The binder covers an extended surface on a SprT-like family protein from Eubacteriales. At one end, its N-terminal loop lies among target helices, loops and a short strand. At the other, its strands and helix meet a region of target strands where hydrophobic side chains sit among arginines and lysines.

Target sequence, possibly a single domain of the protein: MKDLLKLVRECKEELDALGIEYRTVRNWTVNTRSQRRWGQCKVVSSDVFDINISVRLLADQVSDTAAKDTIIHELLHTVEGCLKHTGKWKALAEKVNRAYPQYHIKRATTEEEKGFEKTARTYHKNYKITCTKCGSSVYRQKASKVVLHPEQFRCRICGGKFVVEKQ

Starting binder, 66 residues: QQEEEEEEEEWGNFPFDDDNSITVRARRLSDGRVFMTMYSAYSEETSIMTLDELEDFLEELMDEEV

Modelled complex:
Amino acid sequence: MKDLLKLVRECKEELDALGIEYRTVRNWTVNTRSQRRWGQCKVVSSDVFDINISVRLLADQVSDTAAKDTIIHELLHTVEGCLKHTGKWKALAEKVNRAYPQYHIKRATTEEEKGFEKTARTYHKNYKITCTKCGSSVYRQKASKVVLHPEQFRCRICGGKFVVEKQ
Amino acid sequence: QQEEEEEEEEWGNFPFDDDNSITVRARRLSDGRVFMTMYSAYSEETSIMTLDELEDFLEELMDEEV
């Protein structure tokens, strides 16, 4: 497992080189509970913060860059006027991304961008229904009457017949 | 805070003429619902719904029983 505080020190050095005035983080913690949050910055007082980083980012198979991208994201929230993803926060994120092109600091990030394989999706586009006349198409997960008996239906738009493809 | 985000995916496409095309895209929300956007030539309309509701909406736009 990665050393969080070592990575934090490296991120602080990188921000220091850009003159970015991040403020005090009282506690750096590892979040083992949230599966939908990479990091969180909480305000403790007017210039003191707590930051937690998902344990998923500290796994050995995750790049240091993916972990540091999130650490920097949260450190930027400690800068005056940057608690929200406002114009100032965005301008600082763009400054970091220009200086360190390995980073892609932004408001939200997918599992694939962090180097994970996609998790099992709860949504599958199992069927595609296409009108052979106008080309209108929809996807479905569940088999409906039109999927099972397309000959009993016509396109509402143009009166054309449907074809159904299992995806 | 940095949230995990699903990519927006196409769920419906209605290629009328150049000025009347409609595309429906959706992305998964953390609670299992979808954030749906209906794009037309002149507007974008958004809604939050279940996947079942999205599928029913798209079928009502597309087909009728004969």

All structures and outcomes here are model predictions, untested by experiment. Each variant is made from the running best, initially the starting binder, and compared with it.

## Variant 1: E5Y

E5Y is predicted to diminish binding sharply. Glu5, in the binder's N-terminal loop, rests against target Ala108 and shares a backbone hydrogen bond with Thr109. A bulky aromatic ring may suit this spot poorly, but the variant has no reliable pose in which to check. The change is dropped.

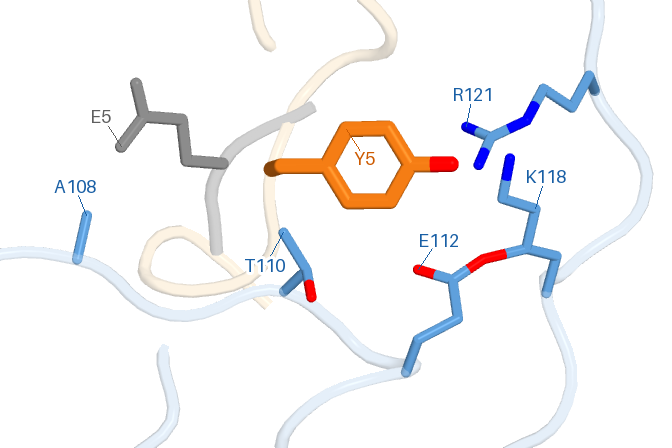
E5Y overlaid on the earlier pose near target Ala108, Thr110 and Arg121, with the old side chain gray, the new one orange and target residues blue. Only one of the repeated predictions is pictured each time, with dashes for its possible hydrogen bonds; the discussion ignores those that don't recur across predictions.

## Variant 2: M62L

With M62L, the design ranks far worse. Met62 ends the binder's helix, contacting target Ile129, Thr130, Ser137, Val138 and Phe162 while its backbone bonds to Arg156. Leucine is also hydrophobic, yet the model cannot place this variant with confidence, and the contacts do not explain why. Met62 stays for the next variant.

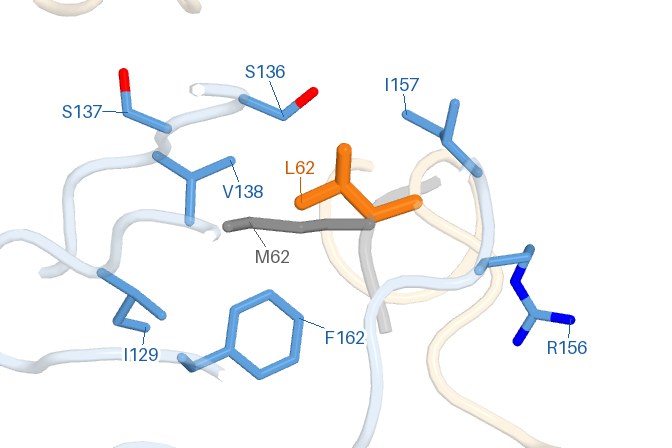
M62L overlaid on the earlier pose, with target Ile129, Val138 and Phe162.

## Variant 3: E5Y, E55R, E64N

Together, E5Y, E55R and E64N are predicted to be very damaging, and none is kept. Binder Glu55, on the helix, forms a salt bridge with target Arg140, and Glu64, on the C-terminal strand, forms one with Arg156. The changes remove both acids and put a positive charge near Arg140. No dependable pose emerges, and since E5Y alone has a similar outcome, the effects of the others are unknown.

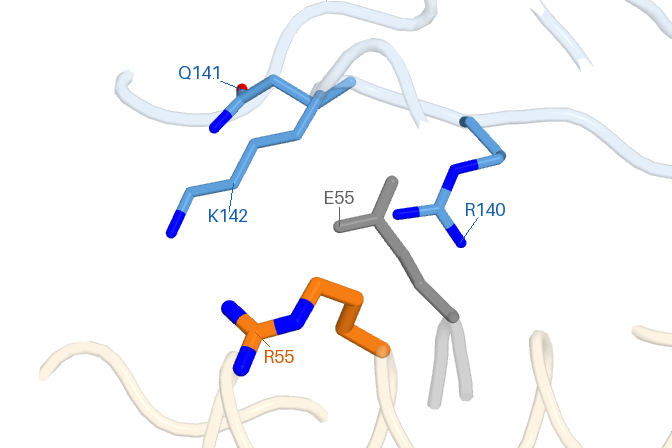
E55R overlaid on the earlier pose, beside target Arg140, Gln141 and Lys142.

## Variant 4: P15N

P15N makes the design much less likely to bind, by the model. Pro15, in the binder's first strand, lies against target Gly135 and Ser136. Asparagine is more polar and flexible, but with the pose uncertain, the cause remains open. The running best is unchanged.

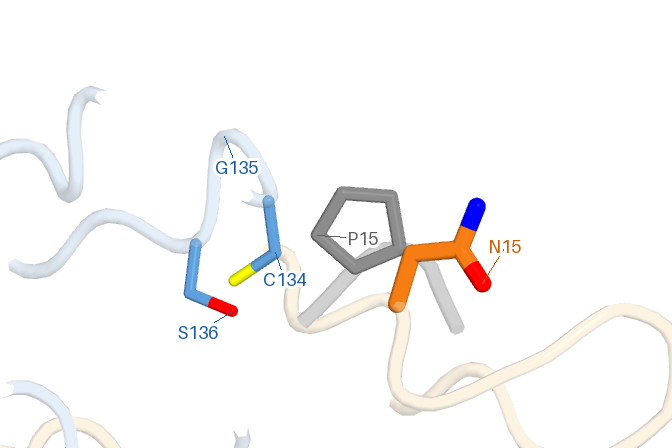
P15N overlaid on the earlier pose, near target Cys134, Gly135 and Ser136.

## Variant 5: L58I

For L58I, predicted binding is far weaker, and the change is discarded. Leu58 extends from the binder's helix to target Val138. Isoleucine branches closer to the backbone and is less favorable in helices, which may disturb this fit, though no trustworthy pose confirms it.

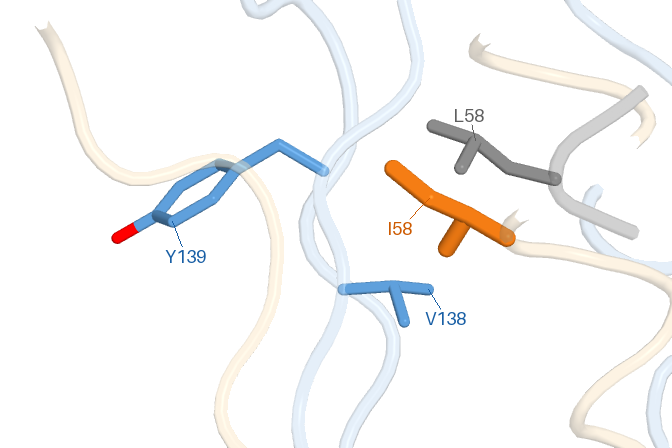
L58I with target Val138 and Tyr139.

## Variant 6: E3S

The E3S variant ranks far below the running best and is set aside. Glu3, in the binder's N-terminal loop, engages target Thr109 through a backbone hydrogen bond that serine could also make. The contacts therefore do not explain why the model finds no convincing pose.

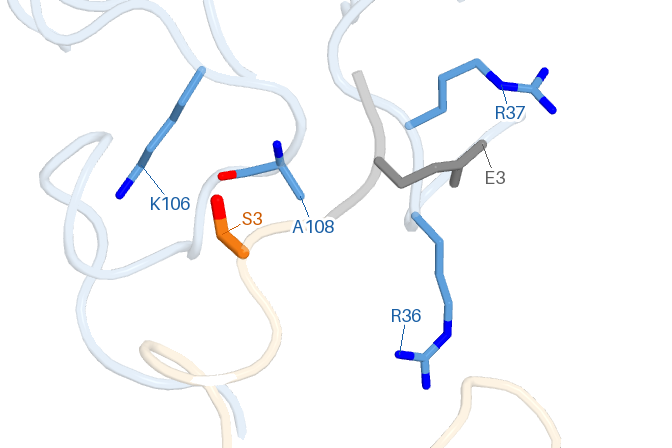
E3S overlaid on the earlier pose, among target Arg36, Arg37, Lys106 and Ala108.

## Variant 7: N13R, P15N, E64V

The combination of N13R, P15N and E64V is predicted to boost binding and becomes the running best. In the binder's first strand, Arg13 keeps the backbone pairing with target Ser137. Asn15 trades proline's nonpolar contacts for hydrogen bonds to the target's Cys134 backbone and Ser136. Binder Val64 gives up the salt bridge to target Arg156 but still lies against it and pairs with the Arg154 backbone.

Valine's preference for strands and the new hydrogen bonds may help, but no single change can be credited. P15N ranks far worse alone, so its effect appears to depend on the accompanying changes.

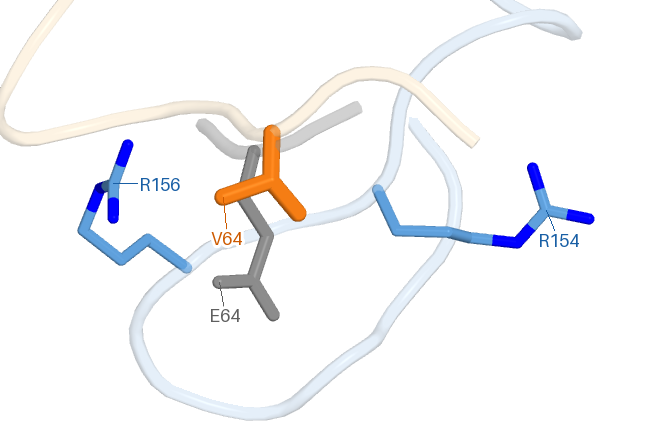
E64V beside target Arg154 and Arg156.

## Variant 8: E55Y

E55Y is predicted to be highly damaging and is not retained. Binder Glu55 forms a salt bridge with target Arg140 and hydrogen bonds to the Gln141 backbone. Tyrosine is larger and uncharged, so it probably cannot reproduce this arrangement, although the variant's own pose is unresolved.

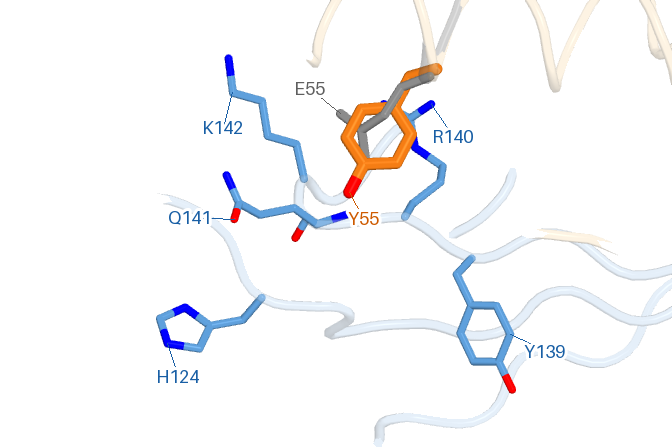
E55Y overlaid on the earlier pose, near target Tyr139, Arg140, Gln141 and Lys142.

## Variant 9: D63A

With D63A, predicted binding is stronger, and the change is carried forward. On the binder's C-terminal strand, alanine keeps aspartate's contacts with target Phe153 and Phe162 and its backbone bond to Arg156. The likely benefit is removing a charge from an aromatic patch. Elsewhere, binder Glu5 meets target Thr110, while binder Glu7 and Asp56 gain salt bridges to target Lys118 and Arg140, respectively.

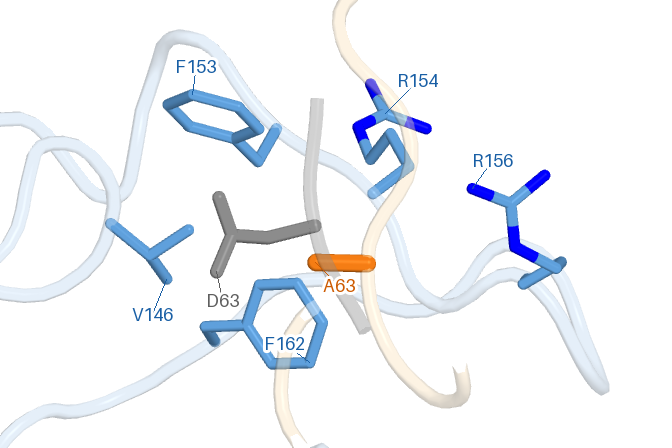
D63A with target Val146, Phe153, Arg156 and Phe162.

## Variant 10: W11V

W11V ranks worse. Trp11, in the binder's first strand, spreads across target Tyr123, Lys125, Tyr139 and Arg140. Valine preserves the backbone pairing with Tyr139, but its side chain reaches only Tyr123. The lost coverage plausibly outweighs a new hydrogen bond from binder Glu55 to target Tyr123, and tryptophan stays.

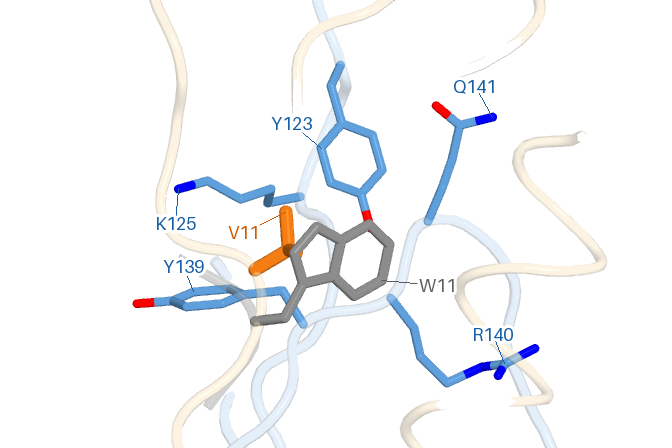
W11V among target Tyr123, Lys125, Tyr139 and Arg140.

## Variant 11: E55V, L58F, M62E

By the model, a binder carrying E55V, L58F and M62E is far less likely to bind, so all three are dropped. These helix changes remove the acid facing target Arg140, enlarge the side chain at Val138, and introduce a charge where methionine meets Ile129, Val138 and Phe162. Each could be harmful, but they cannot be separated, and no reliable pose results.

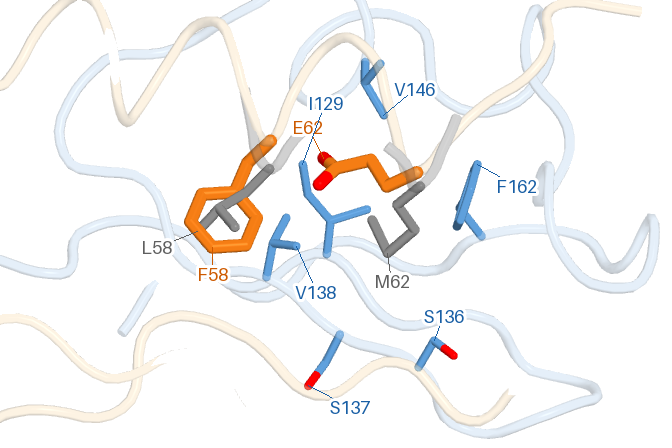
M62E and L58F overlaid on the earlier pose, with target Ile129, Val138, Val146 and Phe162.

## Variant 12: E4Q

E4Q is predicted to be tolerated, with about the same rank, and is not adopted. Glu4, in the binder's N-terminal loop, contacts target Arg36, Trp38 and Glu111, pairs with the Arg36 backbone and forms a salt bridge with Arg56. Glutamine retains only the Trp38 contact. Relief of the repulsion from target Glu111 may offset these losses.

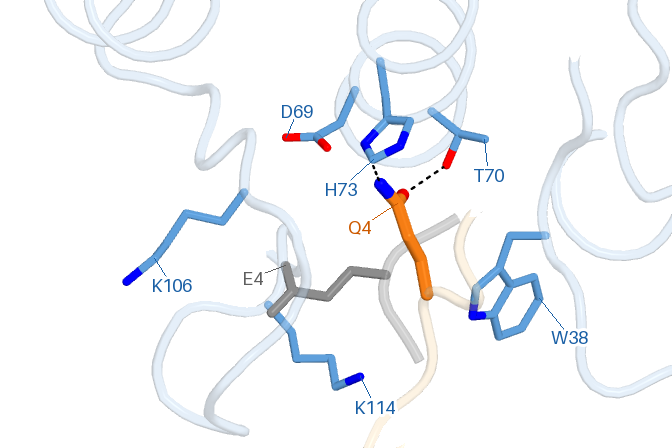
E4Q with the old binder overlaid on the new pose, near target Trp38, Thr70, His73 and Lys106.

## Variant 13: L61F

Predicted binding is essentially unchanged by L61F, so leucine remains. At this position on the binder's helix, both side chains only graze target Arg156, which probably leaves the aromatic ring little to contribute. A new contact between binder Ser30 and target Arg36 brings no evident advantage.

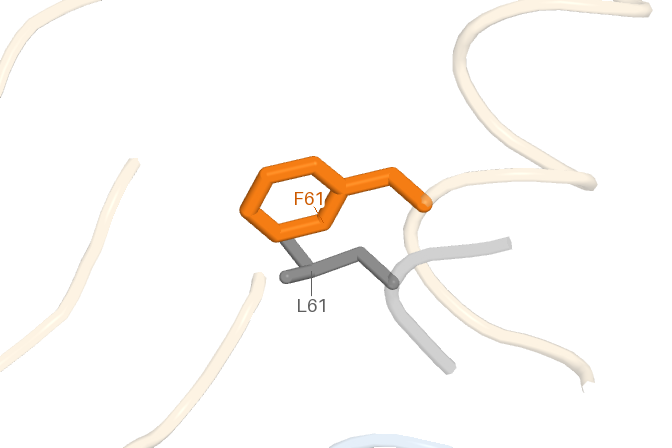
L61F, with no target residue near enough to be drawn.

## Variant 14: E9K, L51V, A63S

The set E9K, L51V and A63S is predicted to diminish binding and is not kept. In the binder's first strand, Lys9 loses glutamate's salt bridge to target Lys125. On the helix, the shorter Val51 keeps target Tyr123 but loses Gln141. Binder Ser63 retains alanine's contacts while bringing a hydroxyl to the target's phenylalanines. The binder's Glu7 salt bridge to Lys118 and Trp11 contact with Arg140 also disappear. Any of these differences could contribute.

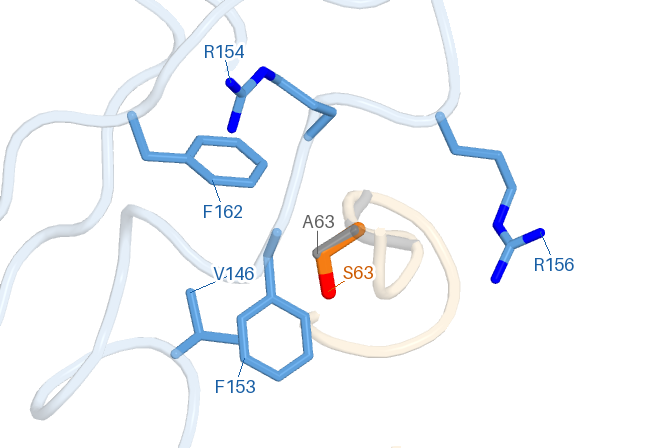
A63S with the old binder overlaid on the new pose, beside target Phe153, Arg156 and Phe162.

## Variant 15: E55T, E59F, A63I

With E55T, E59F and A63I, the design ranks much worse, and the running best stands. Binder Phe59 now meets target Phe153 as well as Val146, and binder Ile63 extends its contacts to target Ile129 and Val146. However, target Arg140 loses its salt bridges to binder positions 55, 56 and 59, along with its contact to Trp11. Hydrogen bonds to target Gln141 and Ser144 also go. The added hydrophobic contact seemingly cannot replace this polar network, though no change is isolated.

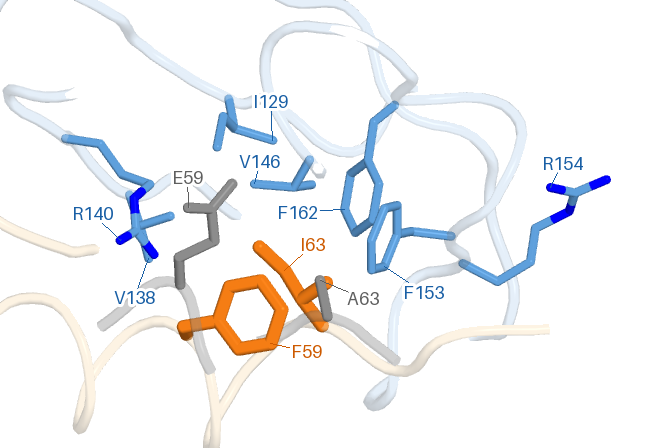
A63I and E59F among target Ile129, Arg140, Val146, Phe153 and Phe162.

## Variant 16: Q2D

Q2D ranks about level with the running best and is not carried forward. Binder Gln2 pairs with the backbone of target Trp38 and Gly39, lies against His73, and hydrogen bonds to Thr70 and Lys114, among others. Aspartate holds no stable contact, and the pose shifts. Binder Gln1 and Glu3 lose interactions, while binder Phe35 and Met49 reach target Ala108 and Arg36, respectively. The model apparently accepts more than one arrangement at this end.

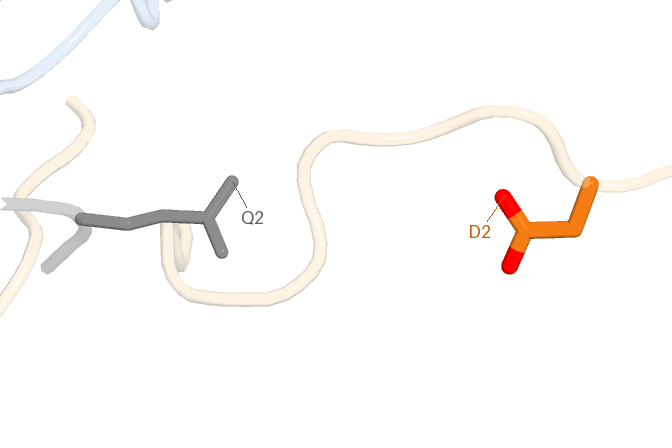
Q2D with the old binder overlaid on the new pose and no target residue within drawing range.

## Variant 17: M62L

M62L, now made alongside the changes from variants 7 and 9, is predicted to be advantageous and is kept. Like methionine, binder Leu62 contacts target Ile129, Ser136, Ser137, Val138 and Phe162 and bonds to the Arg156 backbone, so the contacts do not explain the gain. The same change ranks far worse in the starting binder. The neighboring Ala63 and Val64 may allow leucine to fit, but that is an inference.

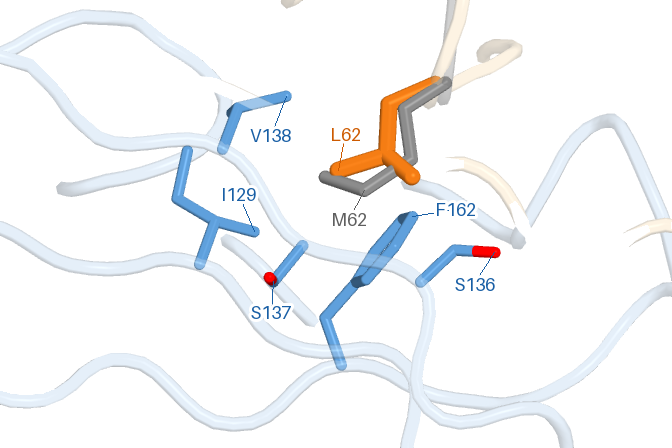
M62L with the old binder overlaid on the new pose, among target Ile129, Ser136, Ser137, Val138 and Phe162.

## The resulting design

The best design overall carries N13R, P15N, M62L, D63A and E64V. It ranks far better than the starting binder, and its interface is predicted with confidence.

Final binder: QQEEEEEEEEWGRFNFDDDNSITVRARRLSDGRVFMTMYSAYSEETSIMTLDELEDFLEELLAVEV

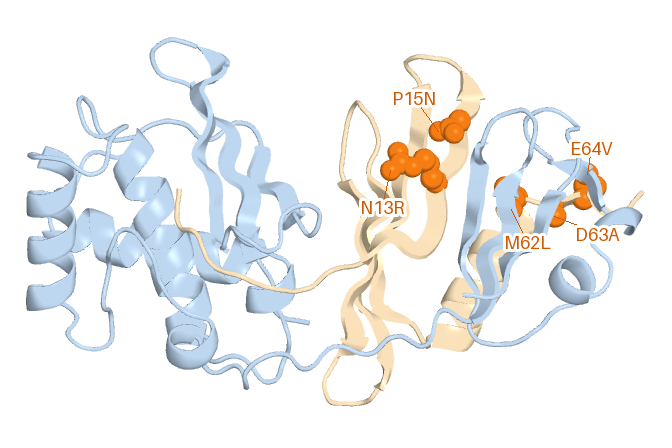
The whole final complex, with the target pale blue, the binder pale orange and the side chains that differ from the start as orange spheres.

## What the predictions favor

The predictions favor binder strands that pair with the target backbone, through positions 11 and 13 at target Tyr139 and Ser137, and position 64 at Arg154. Between them, they favor nonpolar side chains of suitable shape: binder Leu58 against target Val138, Leu62 against Ile129 and Phe162, and a small, uncharged Ala63 against Phe153 and Phe162. Binder position 11 does better with a broad aromatic ring than with valine.

Around target Arg140, the favored design keeps the acids Glu55, Asp56 and Glu59, and it pairs binder Glu9 with target Lys125. Every variant replacing Glu55 ranks far worse, though only tyrosine is tested alone. By contrast, the salt bridges from binder positions 4 and 64 appear dispensable.

Binder positions 2, 4 and 61 tolerate the changes tried. Changes to avoid, by the model, include E3S, E5Y, W11V, L58I and removal of the acid at 55. Asn15 and Leu62 are favored only in the company of other changes, so a poor prediction in one background need not hold in another.